# Mutating a minibinder against a purine-binding chemotaxis protein

The target is a purine-binding chemotaxis protein from Aphanothecaceae.

Target sequence: MNTNFPLNRHYKFLCFHLTPEIQAMLSTNMIREIIKIAPNHIVPIYGVLSSVMGVYHRRGEVLWVVDLACLFTLSPFLQESYHNPYSIIVMRQDNKVIGLAVRQIGQLISYADLKPPEVLIKSIPWELAYCLNSEHQGKEKQLFLQLEGEKIFDLLKKKQLSY

Starting binder sequence: MIEDLDDPEVRAIAERVKREVFGDDPDAEIVRAQRSSRGGFEIVGVIIRRDGELHQYAYNLRTRTVEQFLDPDVTVRLRRR

All structures and binding effects described here are computed rather than measured.

1. With asparagine in place of the binder's Ser37, predicted affinity for the target holds steady. Both small polar side chains only graze the target's Val43 from the first strand, so there is little to gain or lose. The starting design remains the template, the best design so far.

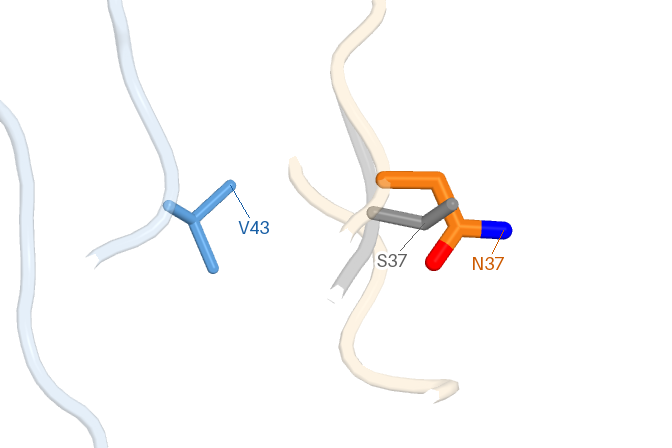
Asparagine in place of Ser37 near the target's Val43, with the old side chain gray, the new one orange and target residues blue. Here and below, any dashes link polar atoms that lie close in one sampled model; the text counts only contacts that most of the models share.

2. What happens to predicted binding with tyrosine in place of Glu67 and phenylalanine in place of Pro72 is that it goes up. On the fourth strand, Tyr67 rests against the target's Val62 as glutamate did, and its backbone adds a hydrogen bond to the target's Trp64. An aromatic ring plausibly suits that valine better than a charge does. In the third helix, Phe72 keeps proline's contact with the target's Lys96 but not with Asn95. Neither mutation can be credited separately, and both enter the template.

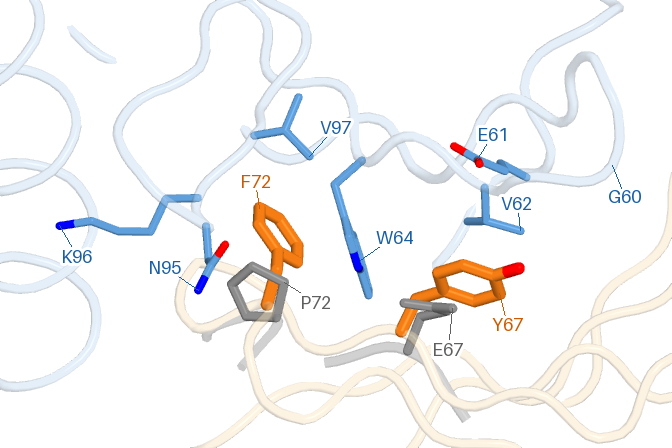
Tyrosine in place of Glu67 and phenylalanine in place of Pro72, with the target's Val62, Trp64, Asn95 and Lys96.

3. In terms of predicted binding, isoleucine in place of Leu54 puts the mutant on par with the template. This third-strand position keeps its backbone hydrogen bond to the target's Gln160 and its contact with Tyr163, while trading packing against Val48 for packing against Gln160. The exchange seems to even out, and leucine stays.

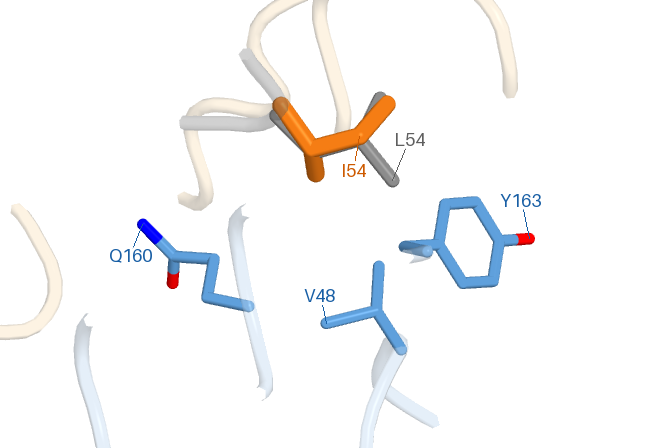
Isoleucine in place of Leu54, with the target's Val48, Gln160 and Tyr163.

4. With tyrosine in place of Glu53, modelled affinity rises. Glutamate lay against the target's Leu161, and the broader ring covers Gln160 as well. Nearby, the binder's Arg49 and Gly52 gain hydrogen bonds to the target's Ser162, and Leu54 now bonds to Gln160 backbone to backbone. The ring may help settle the target's tail against the binder, outweighing lost contacts with the target's Lys96 and Lys157. This mutant becomes the template.

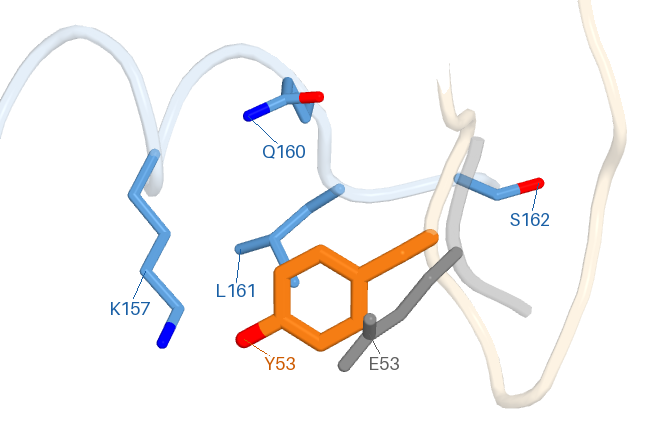
Tyrosine in place of Glu53, with the target's Lys157, Gln160, Leu161 and Ser162.

5. Given glycine in place of Arg38 and isoleucine in place of Leu54, predicted binding goes down. From the first strand, arginine lay along the target's Asn40, Val43 and Pro44 and hydrogen-bonded to the backbone of Ile42. Glycine has no side chain to do either job. Ile54 keeps leucine's contacts, so the missing arginine is a reasonable suspect, though the pair leaves this open. Neither mutation is kept.

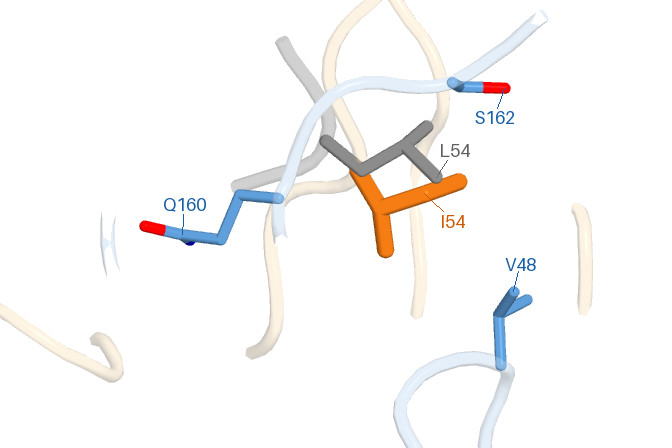
Isoleucine in place of Leu54, with the target's Val48, Gln160 and Ser162.

6. As a binder, the mutant with proline in place of Ile2 and isoleucine in place of Leu54 is predicted to be inferior to the template. Position 2, in the first helix, has no lasting contact with the target in either form, and Ile54 preserves leucine's contacts. The losses lie elsewhere, including hydrogen bonds from the binder's Arg49 and Gln56 to the target's Ser162 and Val48. The contacts don't reveal which mutation is responsible, and both are dropped.

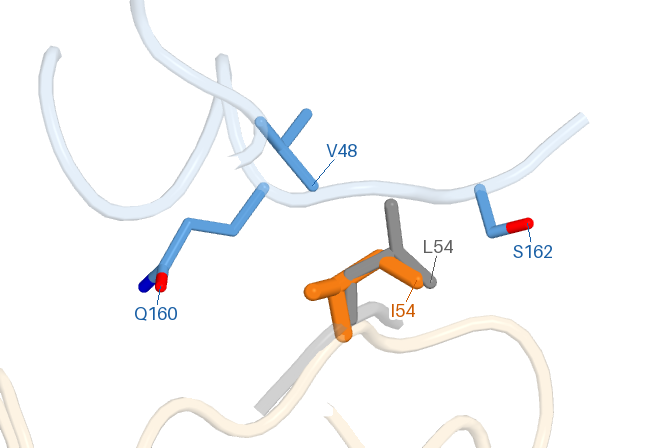
Isoleucine in place of Leu54, beside the target's Val48, Gln160 and Ser162.

7. With tyrosine in place of Gln34 and leucine in place of Phe41, computed affinity falls sharply. On the first strand, Tyr34 still hydrogen-bonds to the backbone of the target's Tyr46, but leans on that residue instead of Ile45. On the second strand, Leu41 retains the target's Val43 and His57 but no longer reaches Val62. These modest shifts don't readily explain so large a drop. The template is unchanged.

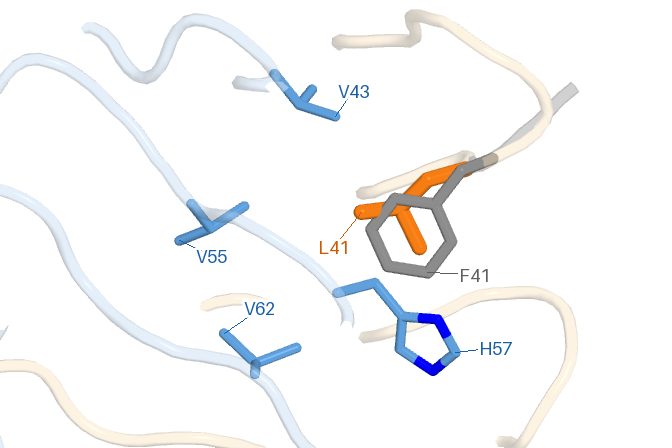
Leucine in place of Phe41, with the target's Val43, Val55, His57 and Val62.

8. What happens to modelled binding with isoleucine in place of Leu54 and proline in place of Gln68 is that it stays put. Ile54 holds on to the target's Val48 and Gln160 but slips off Ser162. On the fourth strand, Gln68 only brushed the target's Trp64, whereas the backbone of Pro68 hydrogen-bonds to it. That gain may offset hydrogen bonds lost elsewhere. Neither mutation is carried forward.

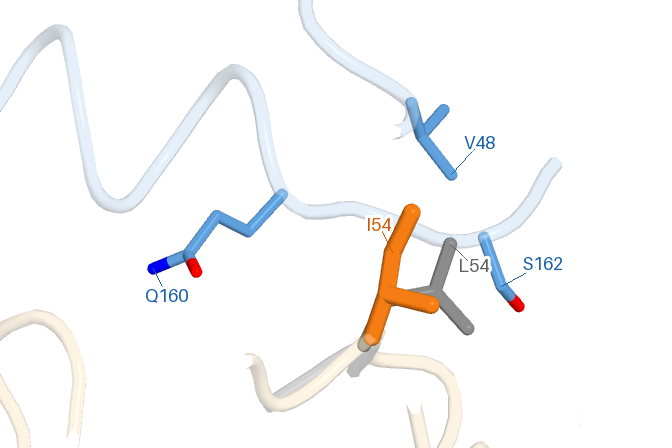
Isoleucine in place of Leu54, shown with the target's Val48, Gln160 and Ser162.

9. Isoleucine in place of Leu54, alone this time, is expected to make the binder inferior to the template. It keeps contact with the target's Val48 but loses Ser162 and the backbone pairing with Gln160. The same mutation was neutral before Tyr53 arrived, so a side chain that branches close to the backbone may fit the rearranged tail less well. That reading is tentative, since the pairing survives in the double mutants. Leucine stays.

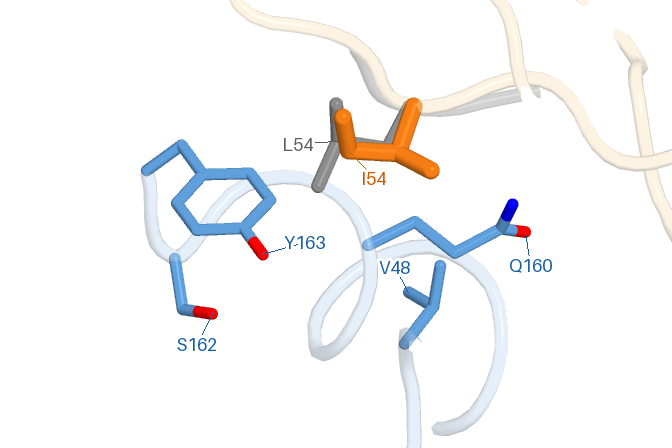
Isoleucine in place of Leu54, with the target's Val48, Gln160, Ser162 and Tyr163.

10. With leucine in place of both Phe41 and His55, predicted affinity holds steady. Leu41 again gives up the target's Val62, while position 55 on the third strand only skims the target's Gln160 either way. Leu41 therefore looks tolerable, which casts suspicion on Tyr34 in mutant 7. The template stands.

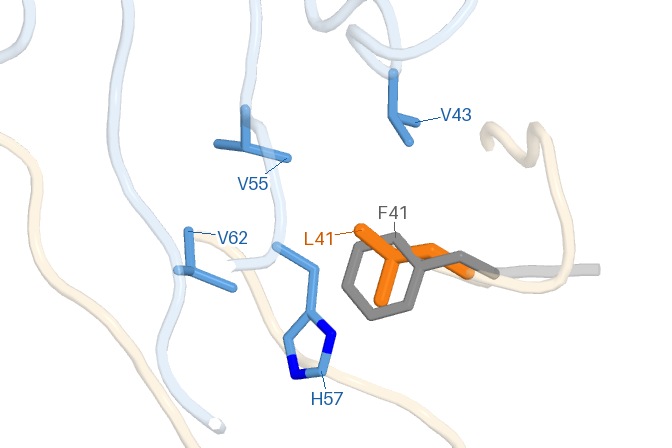
Leucine in place of Phe41, beside the target's Val43, Val55, His57 and Val62.

11. Given tyrosine in place of Gln34 and proline in place of Gln68, predicted binding goes down steeply. The mutant finds no reliable placement on the target, so its contacts can't be read. Pro68 was tolerated in mutant 8, while both mutants carrying Tyr34 fare badly. The likely inference is that slim, polar glutamine fits beside the target's Ile45 and Tyr46 better than a bulky ring. Both mutations are dropped.

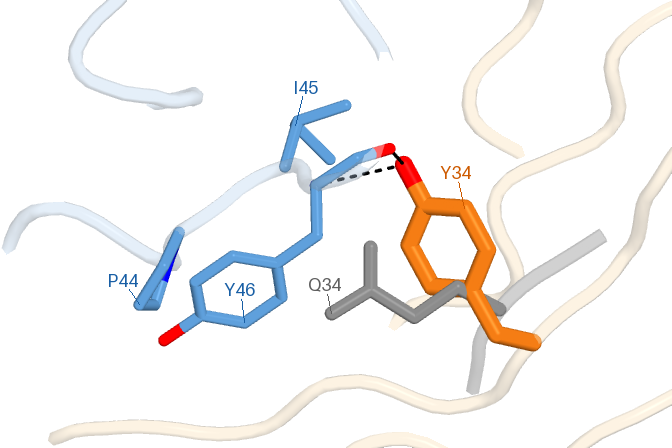
Tyrosine in place of Gln34, with the target's Pro44, Ile45 and Tyr46.

12. In terms of computed binding, leucine in place of His55 leaves the binder level with the template. Like histidine, it makes only glancing contact with the target's Gln160. Being neutral alone, it probably wasn't masking a cost of Leu41 in mutant 10. Histidine remains.

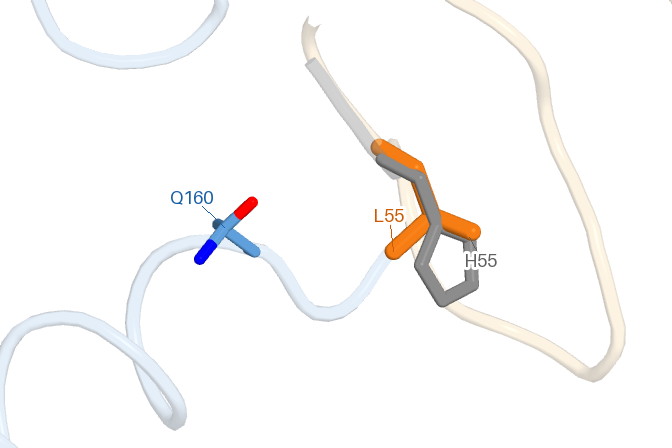
Leucine in place of His55, with the target's Gln160.

13. With isoleucine in place of Leu70, modelled affinity is essentially unchanged. Either side chain nestles from its loop against the target's Ile98, Phe153 and Leu156. This hydrophobic patch apparently accepts both shapes, and the template keeps leucine.

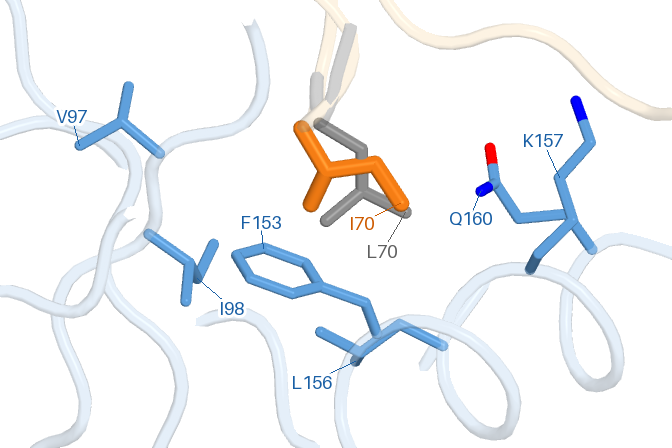
Isoleucine in place of Leu70, with the target's Ile98, Phe153 and Leu156.

14. What happens to predicted binding with threonine in place of Ser36 and alanine in place of Gln56 is that it goes down. On the first strand, threonine trades serine's hydrogen bond to the backbone of the target's Pro44 for packing against Val43 and Pro44. On the third strand, Gln56 spanned the target's Gly47, Val48 and Trp64 and hydrogen-bonded to the Val48 backbone, but short alanine reaches only Trp64. Either lost bond could matter, and neither mutation is kept.

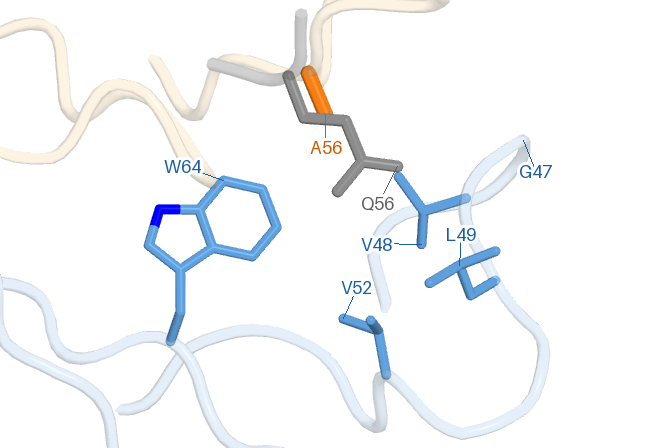
Alanine in place of Gln56, with the target's Gly47, Val48 and Trp64.

15. Leucine in place of Arg38 and valine in place of Tyr57 are predicted to make the binder far inferior to the template. Leu38 sits against the target's Asn40 through Val43, but loses Pro44 and cannot supply arginine's hydrogen bond to the Ile42 backbone. Position 57, on the third strand, hardly meets the target's Trp64 in either form, though removing its ring might unsettle the binder itself. The blame can't be divided, and the template stands.

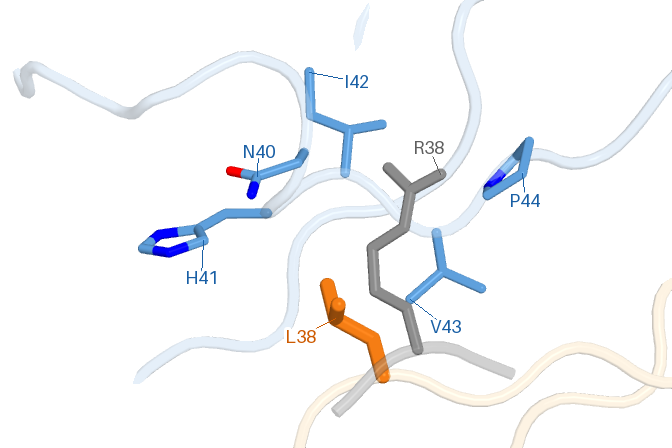
Leucine in place of Arg38, with the target's Asn40, His41, Ile42, Val43 and Pro44.

16. With histidine in place of the binder's Ile43, predicted affinity plunges. From the second strand, isoleucine pressed against the target's Val43 and Ile45, whereas the mutant has no dependable bound arrangement. A polar ring is probably a poor match for these greasy side chains, and isoleucine stays.

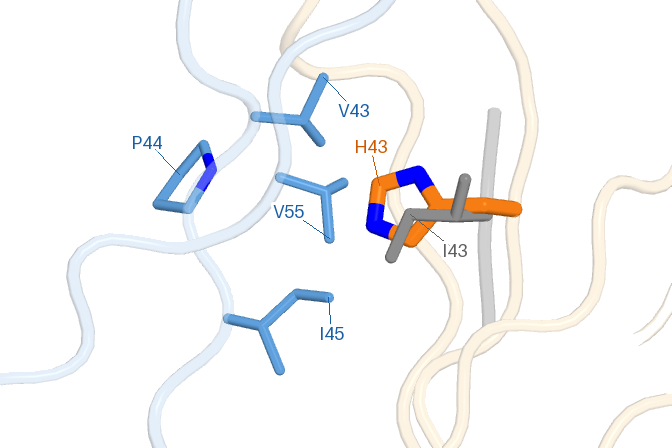
Histidine in place of Ile43, overlaid on the template's pose, with the target's Val43, Pro44, Ile45 and Val55.

17. Given phenylalanine in place of Tyr57 and proline in place of Gln68, modelled binding goes up. Phe57 sheds the hydroxyl but keeps the ring, and remains only lightly in touch with the target's Trp64. Pro68 again makes a backbone hydrogen bond to that tryptophan, perhaps because its rigid ring holds the backbone in a suitable shape. Neither mutation appears alone, so the credit goes to the pair, and both enter the template.

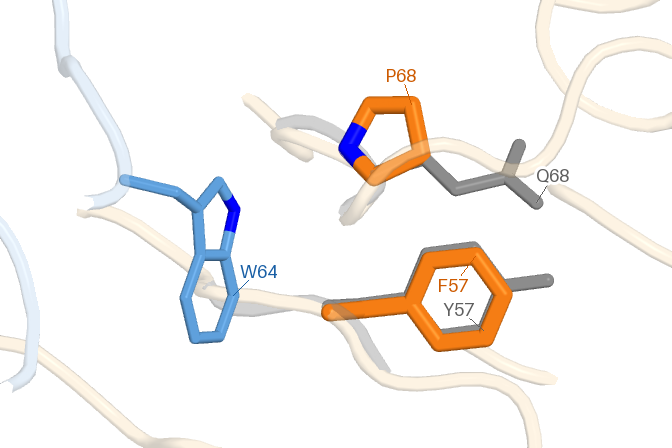
Phenylalanine in place of Tyr57 and proline in place of Gln68, with the target's Trp64.

That last mutant is the best design overall. It carries Tyr53, Phe57, Tyr67, Pro68 and Phe72, has a confidently modelled interface, and is predicted to bind far better than the starting design.

Final binder sequence: MIEDLDDPEVRAIAERVKREVFGDDPDAEIVRAQRSSRGGFEIVGVIIRRDGYLHQFAYNLRTRTVYPFLDFDVTVRLRRR

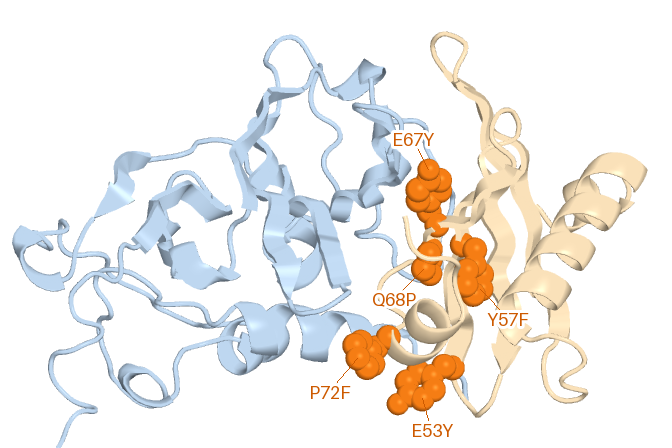
The whole final complex, with the target pale blue, the binder pale orange and side chains that differ from the start as orange spheres.

What does this target want from a binder? Along the target's stretch from Asn40 to Val48, the predictions favor side chains that hydrogen-bond to its backbone: the binder's Gln34, Ser36, Arg38 and Gln56. Beside them, they favor hydrophobic residues, with isoleucine at binder position 43 and phenylalanine or leucine at 41.

Around the target's Val62 and Trp64, the favored binder residues are Tyr67 and Pro68, which arrived with Phe72 and Phe57 respectively. The binder's Phe69 and a leucine or isoleucine at 70 cover the hydrophobic surface around the target's Ile98. At the target's tail, Gln160 to Ser162, the predictions favor the binder's Tyr53 next to Leu54, supported by hydrogen bonds from Arg49 and Gly52.

Binder positions 37 and 55 appear to matter little. The clearest things to avoid are histidine at 43 and, once Tyr53 is present, isoleucine at 54. On the evidence of double mutants, the predictions also disfavor tyrosine at 34, replacing Arg38, and giving up the hydrogen bonds of Ser36 and Gln56 together.